# Editing a nanobody against a Crp/Fnr family regulator

The target is a Crp/Fnr family transcription regulator from Alphaproteobacteria, possibly a single domain of the protein.

Target sequence: MAIDALVKPLMNVAIFQGLKPLQITEIARRAERVVYRPGQAIIEEDVDGDAAVLIVSGDAVRISGPGCEGAPREIAQGALLGEMAMLIETQHSSTVIARGSVRALRITRADLHAQMEEDPAVADHFVGKITGRLTRLAQELRTVDATLGGGQENLADATVH

Its site combines strands bearing hydrophobic Ile63 and Ile97, an acidic loop containing Glu44, Glu45 and Asp46, and another loop containing Gly70, Ala71 and Pro72. The binder is a 119-residue nanobody, numbered sequentially rather than by an antibody scheme.

Starting design: QVQLVESGGGLVQAGGSLRLSCGASGTISGIFKRGWYRQASGKQRELVASIWSNGNIHYADSVKGRFTISRDNAKNTVYLQMNSLKPEDTAVYYCKALRYNPDTSARYWGQGTQVTVSS

Predicted complex (target, then binder):
């Protein structure tokens, strides 16, 4: 798959929206193309993560983790799994496996950090996205929380997907 | 529907060894992954090792080279061989199973077995 064919799937990922096309192209250039076979883990719950994984094509399913109680959840094409693991040291909160052949991009924390060092606007972008997410959560908590006697900001939910 | 029973815990001196066992019974078809977790006092439960139905194995970095997960499918039992034990390995060790079918995704936990490593 040529790099230009990967730019559009990446541009559609919410956390990347707002990056310039050349910045997206550089993420795609640094990323590792992988193919998962049936039964292989794409991410595993409670394992230290070092990368986010973009599902380009194929049948993947979440089989454990938040929102998966009782039934597996199909993974949409274009989903970015484990997005916080490309930004910070963290553990994956869910398990996703390939049911068929799955084409994916691995965006490692090391490669993304190297790009941020070379292009500080990319670092500013991700800081802005995370800060905006936290601000929106705080506003929602204040709006809903009148009945709870005071607001609490919940900073932990940014990685649940 | 799936019952997990751990055994083999106990008190051991640093440098020693223990072998944990986890027997599974009940509706065991569809068990896709089995694993060992541990929880030290005052800490969160952490994954120690897992073994997948296809034979793939994962170890936490803190136990690589010292611990070995294995299975006996005829007995529906998973083992954790723990060698070169350290006081930091002291914890309650839990067996976990993930059962997966197209309609079902369920986790099962054992009740735990205490491992204490004295200095």
């Amino acid at each position: 798959m040529a790099i230009d064919a990967l730019v559009k799937p990446l541009m559609n990922v919410a956390i990347f929206q707002g990056l310039k096309p050349l910045q997206i192209t550089e993420i795609a250039r640094r990323a590792e193309r992988v193919v998962y076979r049936p039964g292989q883990a794409i991410i595993e719950e409670d394992v230290d993560g070092d990368a986010a994984v973009l599902i380009v094509s194929g049948d993947a399913v979440r089989i454990s983790g938040p929102g998966c109680e009782g039934a597996p959840r199909e993974i949409a094409q274009g989903a970015l799994l484990g997005e916080m693991a490309m930004l910070i040291e963290t553990q994956h909160s869910s398990t996703v496996i390939a049911r068929g052949s799955v084409r994916a991009l691995r965006i490692t924390r090391a490669d993304l950090h190297a790009q941020m060092e070379e292009d500080p606007a990319v670092a500013d972008h991700f800081v802005g996205k995370i800060t905006g997410r936290l601000t929106r959560l705080a506003q929602e908590l204040r709006t809903v929380d009148a009945t709870l006697g005071g607001g609490q900001e919940n900073l932990a939910d940014a990685t649940v997907h | 529907q799936v019952q997990l029973v751990e055994s083999g815990g106990g008190l051991v001196q640093a440098g020693g060894s223990l072998r944990l066992s986890c027997g599974a019974s009940g509706t065991i078809s569809g068990i896709f992954k089995r694993g060992w977790y541990r929880q030290a006092s005052g800490k969160q439960r952490e994954l120690v090792a897992s073994i997948w139905s296809n034979g793939n194995i994962h170890y936490a970095d803190s136990v690589k080279g010292r611990f070995t997960i294995s299975r006996d499918n005829a007995k529906n039992t998973v083992y954790l061989q723990m060698n070169s034990l350290k006081p930091e390995d002291t914890a309650v060790y839990y067996c976990k199973a993930l059962r997966y079918n197209p309609d079902t995704s369920a986790r099962y936990w054992g009740q735990g077995t205490q491992v204490t490593v004295s200095s």

Initially, the binder's Lys33, Tyr37, Leu47, Ser50, Trp52, Lys96 and Arg107 meet the acidic loop, while its Phe32, Leu98, Tyr100 and Ser105 gather around the target's Ile63. Each round edits the incumbent, the best design so far. Every structure and effect on binding described here comes from computation, not experiment.

## Round 1: K33R

Versus the starting design, the K33R variant is predicted to be the stronger binder, and it becomes the incumbent. In CDR1, Lys33 forms a salt bridge with the target's Glu44. Arginine keeps that bridge, packs against Glu44 and hydrogen-bonds to the backbone of Glu45. Its broad guanidinium group probably suits a loop rich in oxygen acceptors. Elsewhere, the binder's Asn54 and Arg107 gain hydrogen bonds to the target's Gly39 backbone and Ser64, respectively.

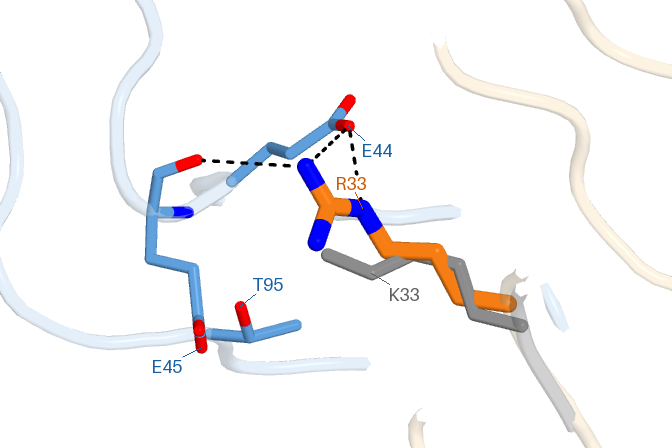
K33R beside target Glu44, Glu45 and Thr95, with the old side chain gray, the new one orange and target residues blue. In every panel, a dashed line is a polar contact in that particular model; only those that persist from model to model count as bonds in the text.

## Round 2: S105N

Predicted binding deteriorates sharply after S105N, and the edit is discarded. Ser105 in CDR3 hydrogen-bonds to the target's Ile63 backbone, pairs backbone to backbone with Gly70, and rests on Ala71 and Pro72. The variant has no reliable docked structure, so contacts cannot explain why this modest polar change fails here.

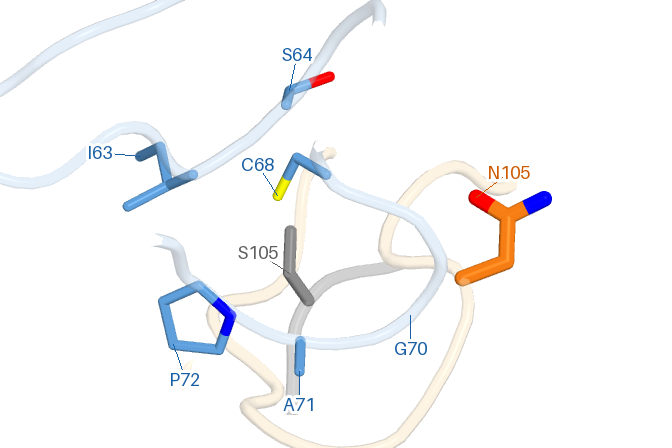
S105N laid onto the earlier pose, near target Ile63, Gly70, Ala71 and Pro72.

## Round 3: L98P

The bottom line on L98P is much poorer predicted binding, so leucine stays. Leu98 in CDR3 lies against the target's Ile63 and Ser64, whereas the proline variant cannot be placed with confidence. Proline has less reach and lacks a backbone NH, so it may both remove packing and distort CDR3.

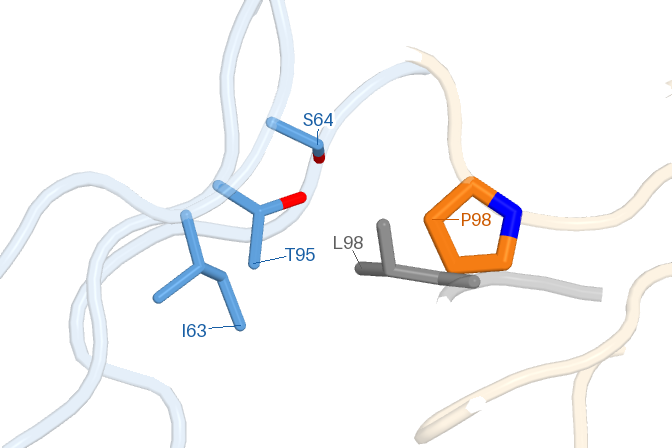
L98P near target Ile63, Ser64 and Thr95.

## Round 4: W52Y

The W52Y variant is expected to bind more weakly than the incumbent and is set aside. Trp52 in CDR2 spans the target's Ala41, Glu44, Thr95 and Ile97. Tyrosine preserves the Ala41 contact and the packing and hydrogen bond with Glu44, but loses Thr95 and Ile97. The binder's Arg33 and Ser50 also release Glu44, although its Arg107 gains a salt bridge to the target's Glu69. The larger indole seems to link loop and strand while supporting its neighbors.

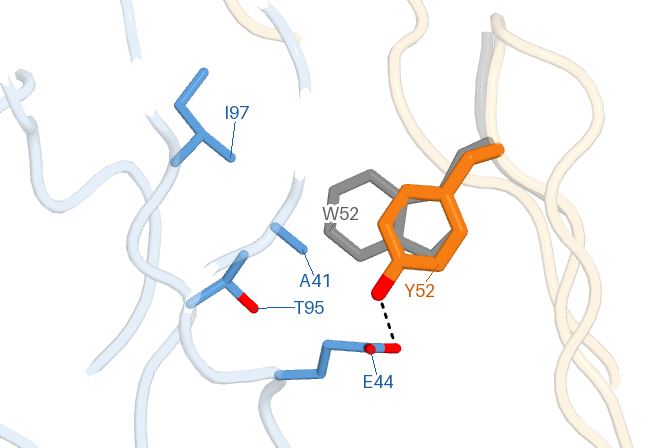
W52Y with target Ala41, Glu44, Thr95 and Ile97.

## Round 5: R33G/L98R/Y100L/P102E

Modelled binding declines after R33G/L98R/Y100L/P102E, and the incumbent stands. Gly33 gives up arginine's hold on the acidic loop. Arg98 trades packing for a salt bridge with the target's Glu45 and a hydrogen bond to Ser64. In CDR3, Leu100 still meets the target's Ile63 and Pro72 but misses Ile97, which tyrosine reaches. Glu102, like proline, only grazes Pro72. The losses plausibly outweigh the gains, but no single edit can be blamed.

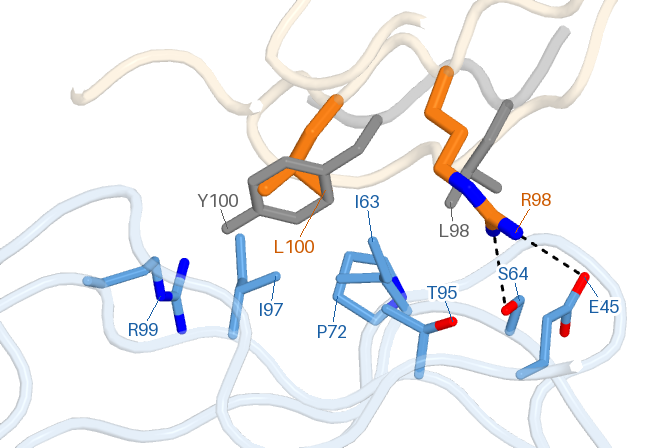
Y100L and L98R among target Glu45, Ile63, Ser64, Pro72 and Ile97.

## Round 6: R107E

For R107E, the prediction is essentially unchanged binding, and arginine is retained. Arg107 in CDR3 forms a salt bridge with the target's Glu45 and a hydrogen bond to Ser64. Glutamate loses both and brings like charges together, while the binder's Lys96 loses a bridge to the target's Asp46. Tolerance of this reversal suggests that positive charge at 107 contributes little.

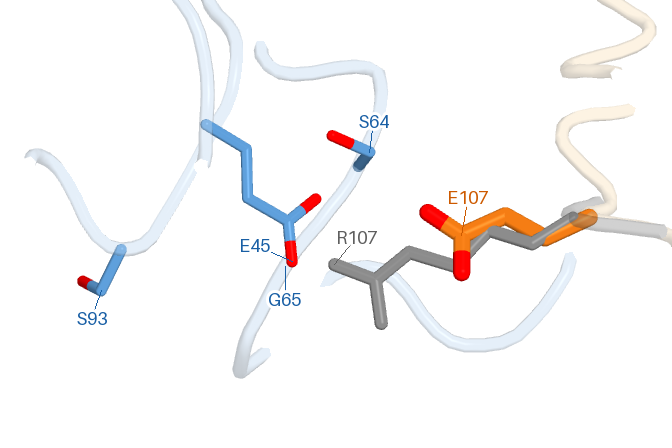
R107E near target Glu45 and Ser64.

## Round 7: S105F

Versus the incumbent, S105F is predicted to be a far weaker binder and is rejected. No dependable binding mode emerges. Phenylalanine cannot reproduce serine's side-chain hydrogen bond to the target's Ile63 backbone, and its ring may crowd the loop from Gly70 to Pro72.

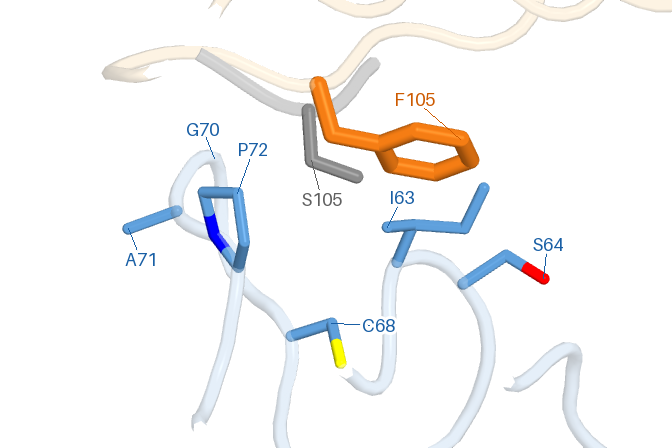
S105F with target Ile63, Gly70, Ala71 and Pro72.

## Round 8: Y100I

Computed binding falls steeply after Y100I, so tyrosine remains. Tyr100 covers the target's Ile63, Pro72 and Ile97; with isoleucine, the binder's placement becomes uncertain. A short, β-branched side chain probably covers this patch poorly. Since the Leu100 variant in round 5 still docks, shape may matter as well as aromaticity.

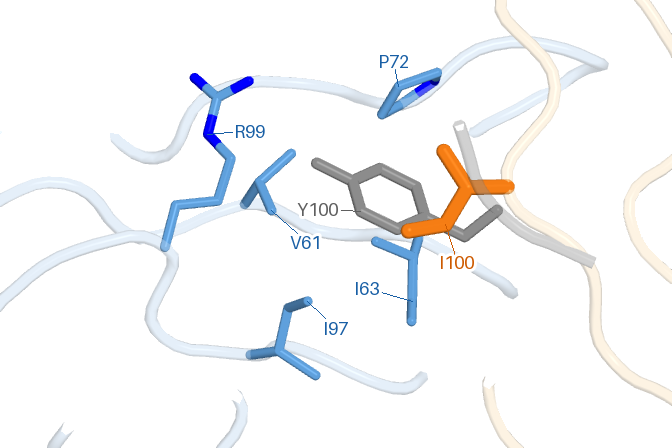
Y100I laid onto the earlier pose, near target Ile63, Pro72 and Ile97.

## Round 9: F32L

The verdict on F32L is improved predicted binding, making this the new incumbent. Phe32 in CDR1 presses against the target's Gly39, Ile63 and Ile97, whereas leucine only brushes the isoleucines. The binder's Asn54 also loses its hydrogen bond to Gly39, and its framework Asp61 approaches the target's like-charged Asp48. These contacts do not account for the gain, though a smaller side chain might let the surfaces settle more comfortably.

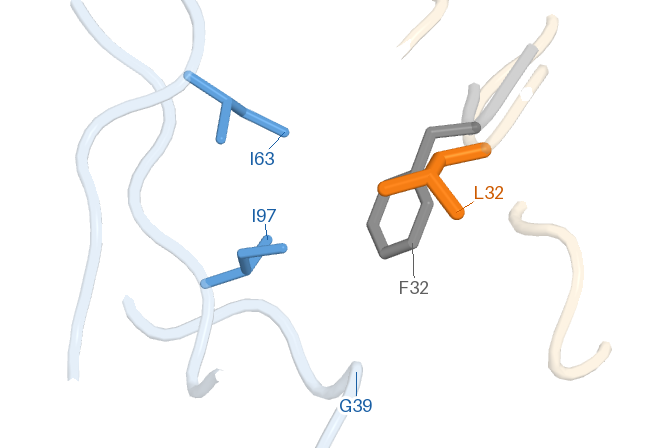
F32L beside target Gly39, Ile63 and Ile97.

## Round 10: P102L

The P102L variant is expected to bind about as well as the incumbent and is not adopted. At this CDR3 position, both residues make only glancing contact with the target's Pro72, so leucine apparently has little surface to pack against.

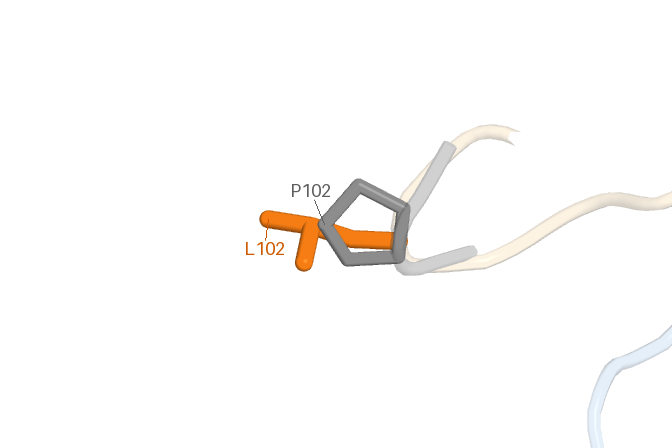
P102L, with no target residue close enough to be drawn.

## Round 11: S105N

Predicted binding remains comparable after S105N, and serine stays. Asparagine hydrogen-bonds to the target's backbone at Ile63, Cys68 and Ala71 and packs against Ile63, Ala71 and Pro72, but the main-chain pairing with Gly70 disappears. The same edit fares very badly in round 2, and the only sequence difference is F32L. An edit's predicted effect can therefore depend on its background.

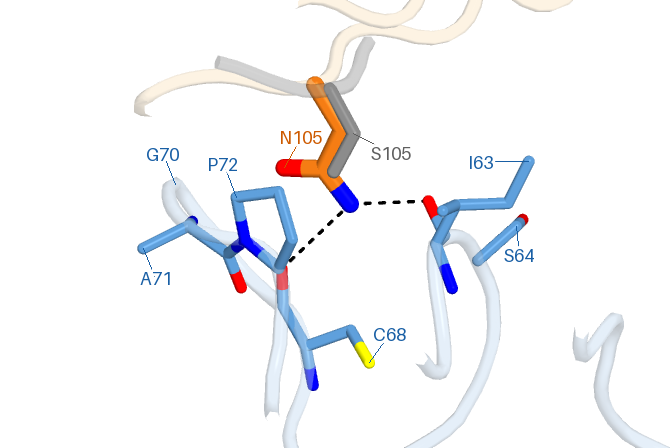
S105N with target Ile63, Cys68, Gly70, Ala71 and Pro72.

## Round 12: L98A/P102I/D103G/S105G

The result of L98A/P102I/D103G/S105G is much poorer modelled binding, and the set is dropped. Ala98, Ile102 and Gly105 make no lasting target contact, and Gly103 only skims the target's Gly70. The binder shifts, with its Tyr100 leaving the target's Pro72 and its Trp52 leaving Ala41 and meeting Ile63. Trimming positions 98 and 105 probably removes CDR3's footholds, although neither edit is isolated.

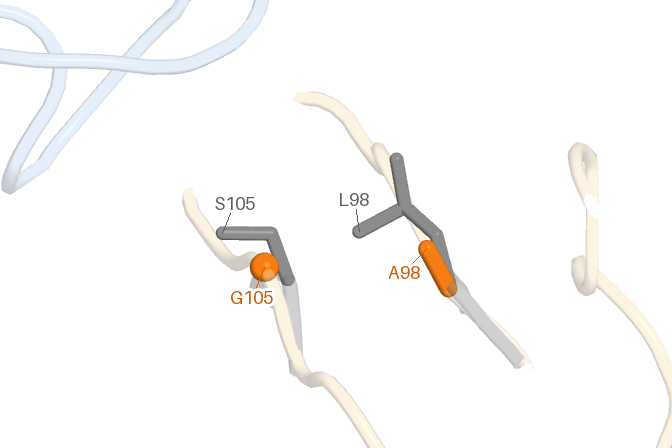
S105G and L98A, with the old binder laid onto the new pose and no target residue close enough to be drawn.

## Round 13: P102E/T104Y/S105N/R107N

The P102E/T104Y/S105N/R107N variant is predicted to bind more strongly and replaces the incumbent. Glu102 and Tyr104 stay at the fringe, like their predecessors. Asn105 now combines its hydrogen bonds to the target's Ile63, Cys68 and Ala71 backbone with the Gly70 main-chain pairing, and packs along that loop. Asn107 surrenders the salt bridge to the target's Glu45 but still hydrogen-bonds to Ser64. Because S105N alone is neutral on this background, the gain appears to require at least one of the other edits.

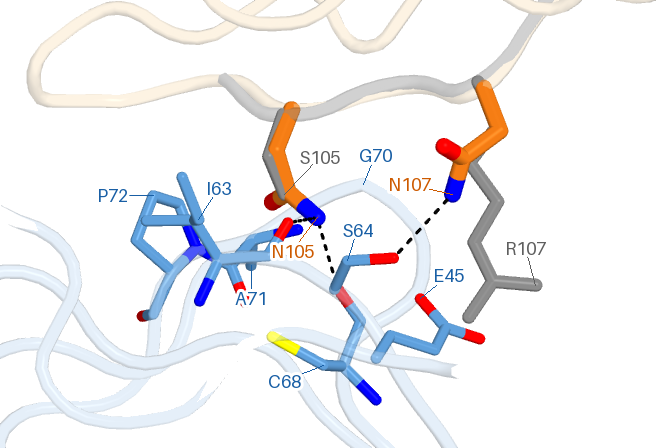
S105N and R107N near target Glu45, Ile63, Ser64, Cys68, Gly70 and Ala71.

## Round 14: L32I/N54H/N101T/Y104F

Expected binding holds level after L32I/N54H/N101T/Y104F, so none of these edits is kept. The incumbent's Leu32 rests on the target's Ile97, whereas Ile32 rests on Ile63. His54 in CDR2 adds a hydrogen bond to the target's Gly39 backbone, while Asn105 loses its packing on Gly70. Thr101 and Phe104 remain peripheral. These small exchanges may simply cancel.

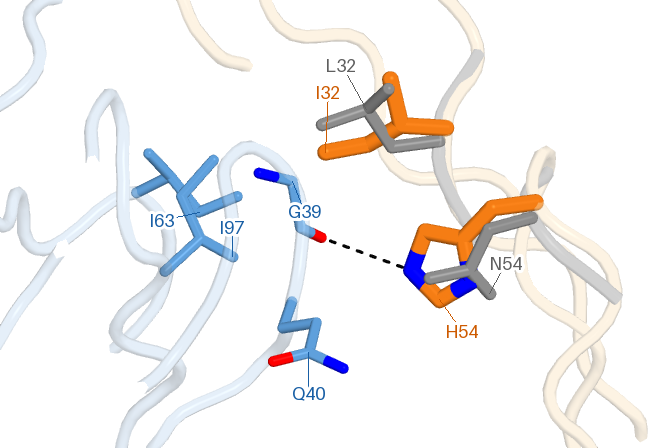
L32I and N54H with target Gly39, Gln40, Ile63 and Ile97.

## Round 15: R33S/S50R/L98A/N105E

The bottom line on R33S/S50R/L98A/N105E is far poorer predicted binding, and the incumbent is unchanged. No trustworthy complex emerges. The edits replace Arg33 and Ser50, which both engage the target's Glu44, shorten Leu98, and exchange the amide of Asn105 for a carboxylate ill suited to donating hydrogen bonds. Any of these could contribute.

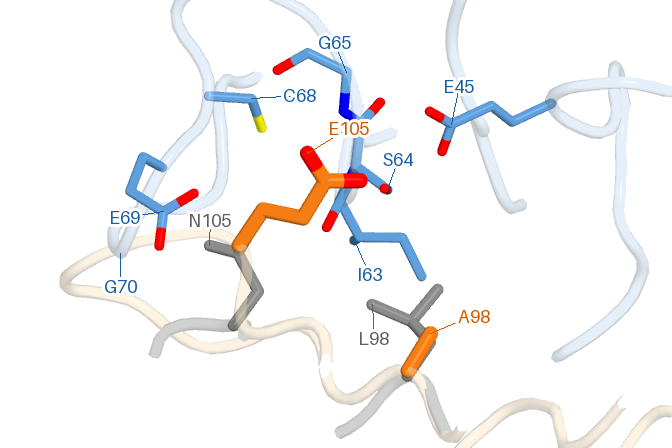
N105E and L98A laid onto the earlier pose, near target Ile63, Ser64, Cys68 and Gly70.

## The resulting design

The best design comes from round 13 and carries F32L/K33R/P102E/T104Y/S105N/R107N. It is predicted to bind far better than the starting design, with a confidently modelled interface.

Final design: QVQLVESGGGLVQAGGSLRLSCGASGTISGILRRGWYRQASGKQRELVASIWSNGNIHYADSVKGRFTISRDNAKNTVYLQMNSLKPEDTAVYYCKALRYNEDYNANYWGQGTQVTVSS

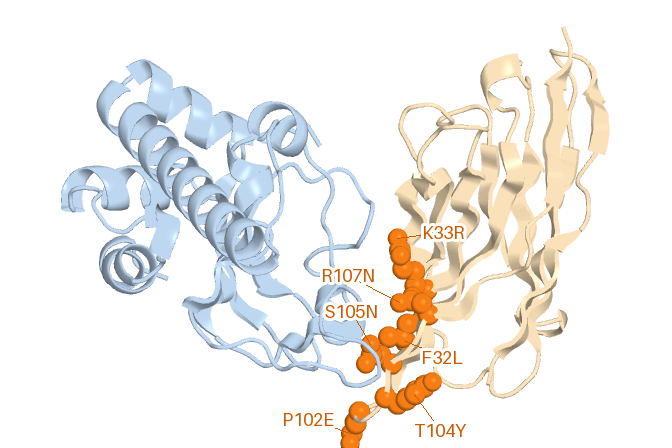
The final complex, with the target pale blue, the binder pale orange and side chains that differ from the start as orange spheres.

## What this target wants from a binder

At the target's acidic loop, the predictions favor arginine at binder position 33 and tryptophan at 52, whose ring also reaches the neighboring strand. The binder's Tyr37, Leu47, Ser50 and Lys96 complete this contact, though none is tested alone.

Over the target's Ile63 and Ile97, the predictions favor leucine at binder position 98, tyrosine at 100, and a medium aliphatic residue rather than phenylalanine at 32. Position 105 suits a compact hydrogen-bond donor facing the target's backbone: serine or, in a compatible background, asparagine. Position 107 needs no positive charge, and 101, 102 and 104 appear permissive.

The predictions disfavor tyrosine at 52, proline at 98, isoleucine at 100 and phenylalanine at 105. Combinations that strip the side chains from 33, 98 or 105 are also best avoided.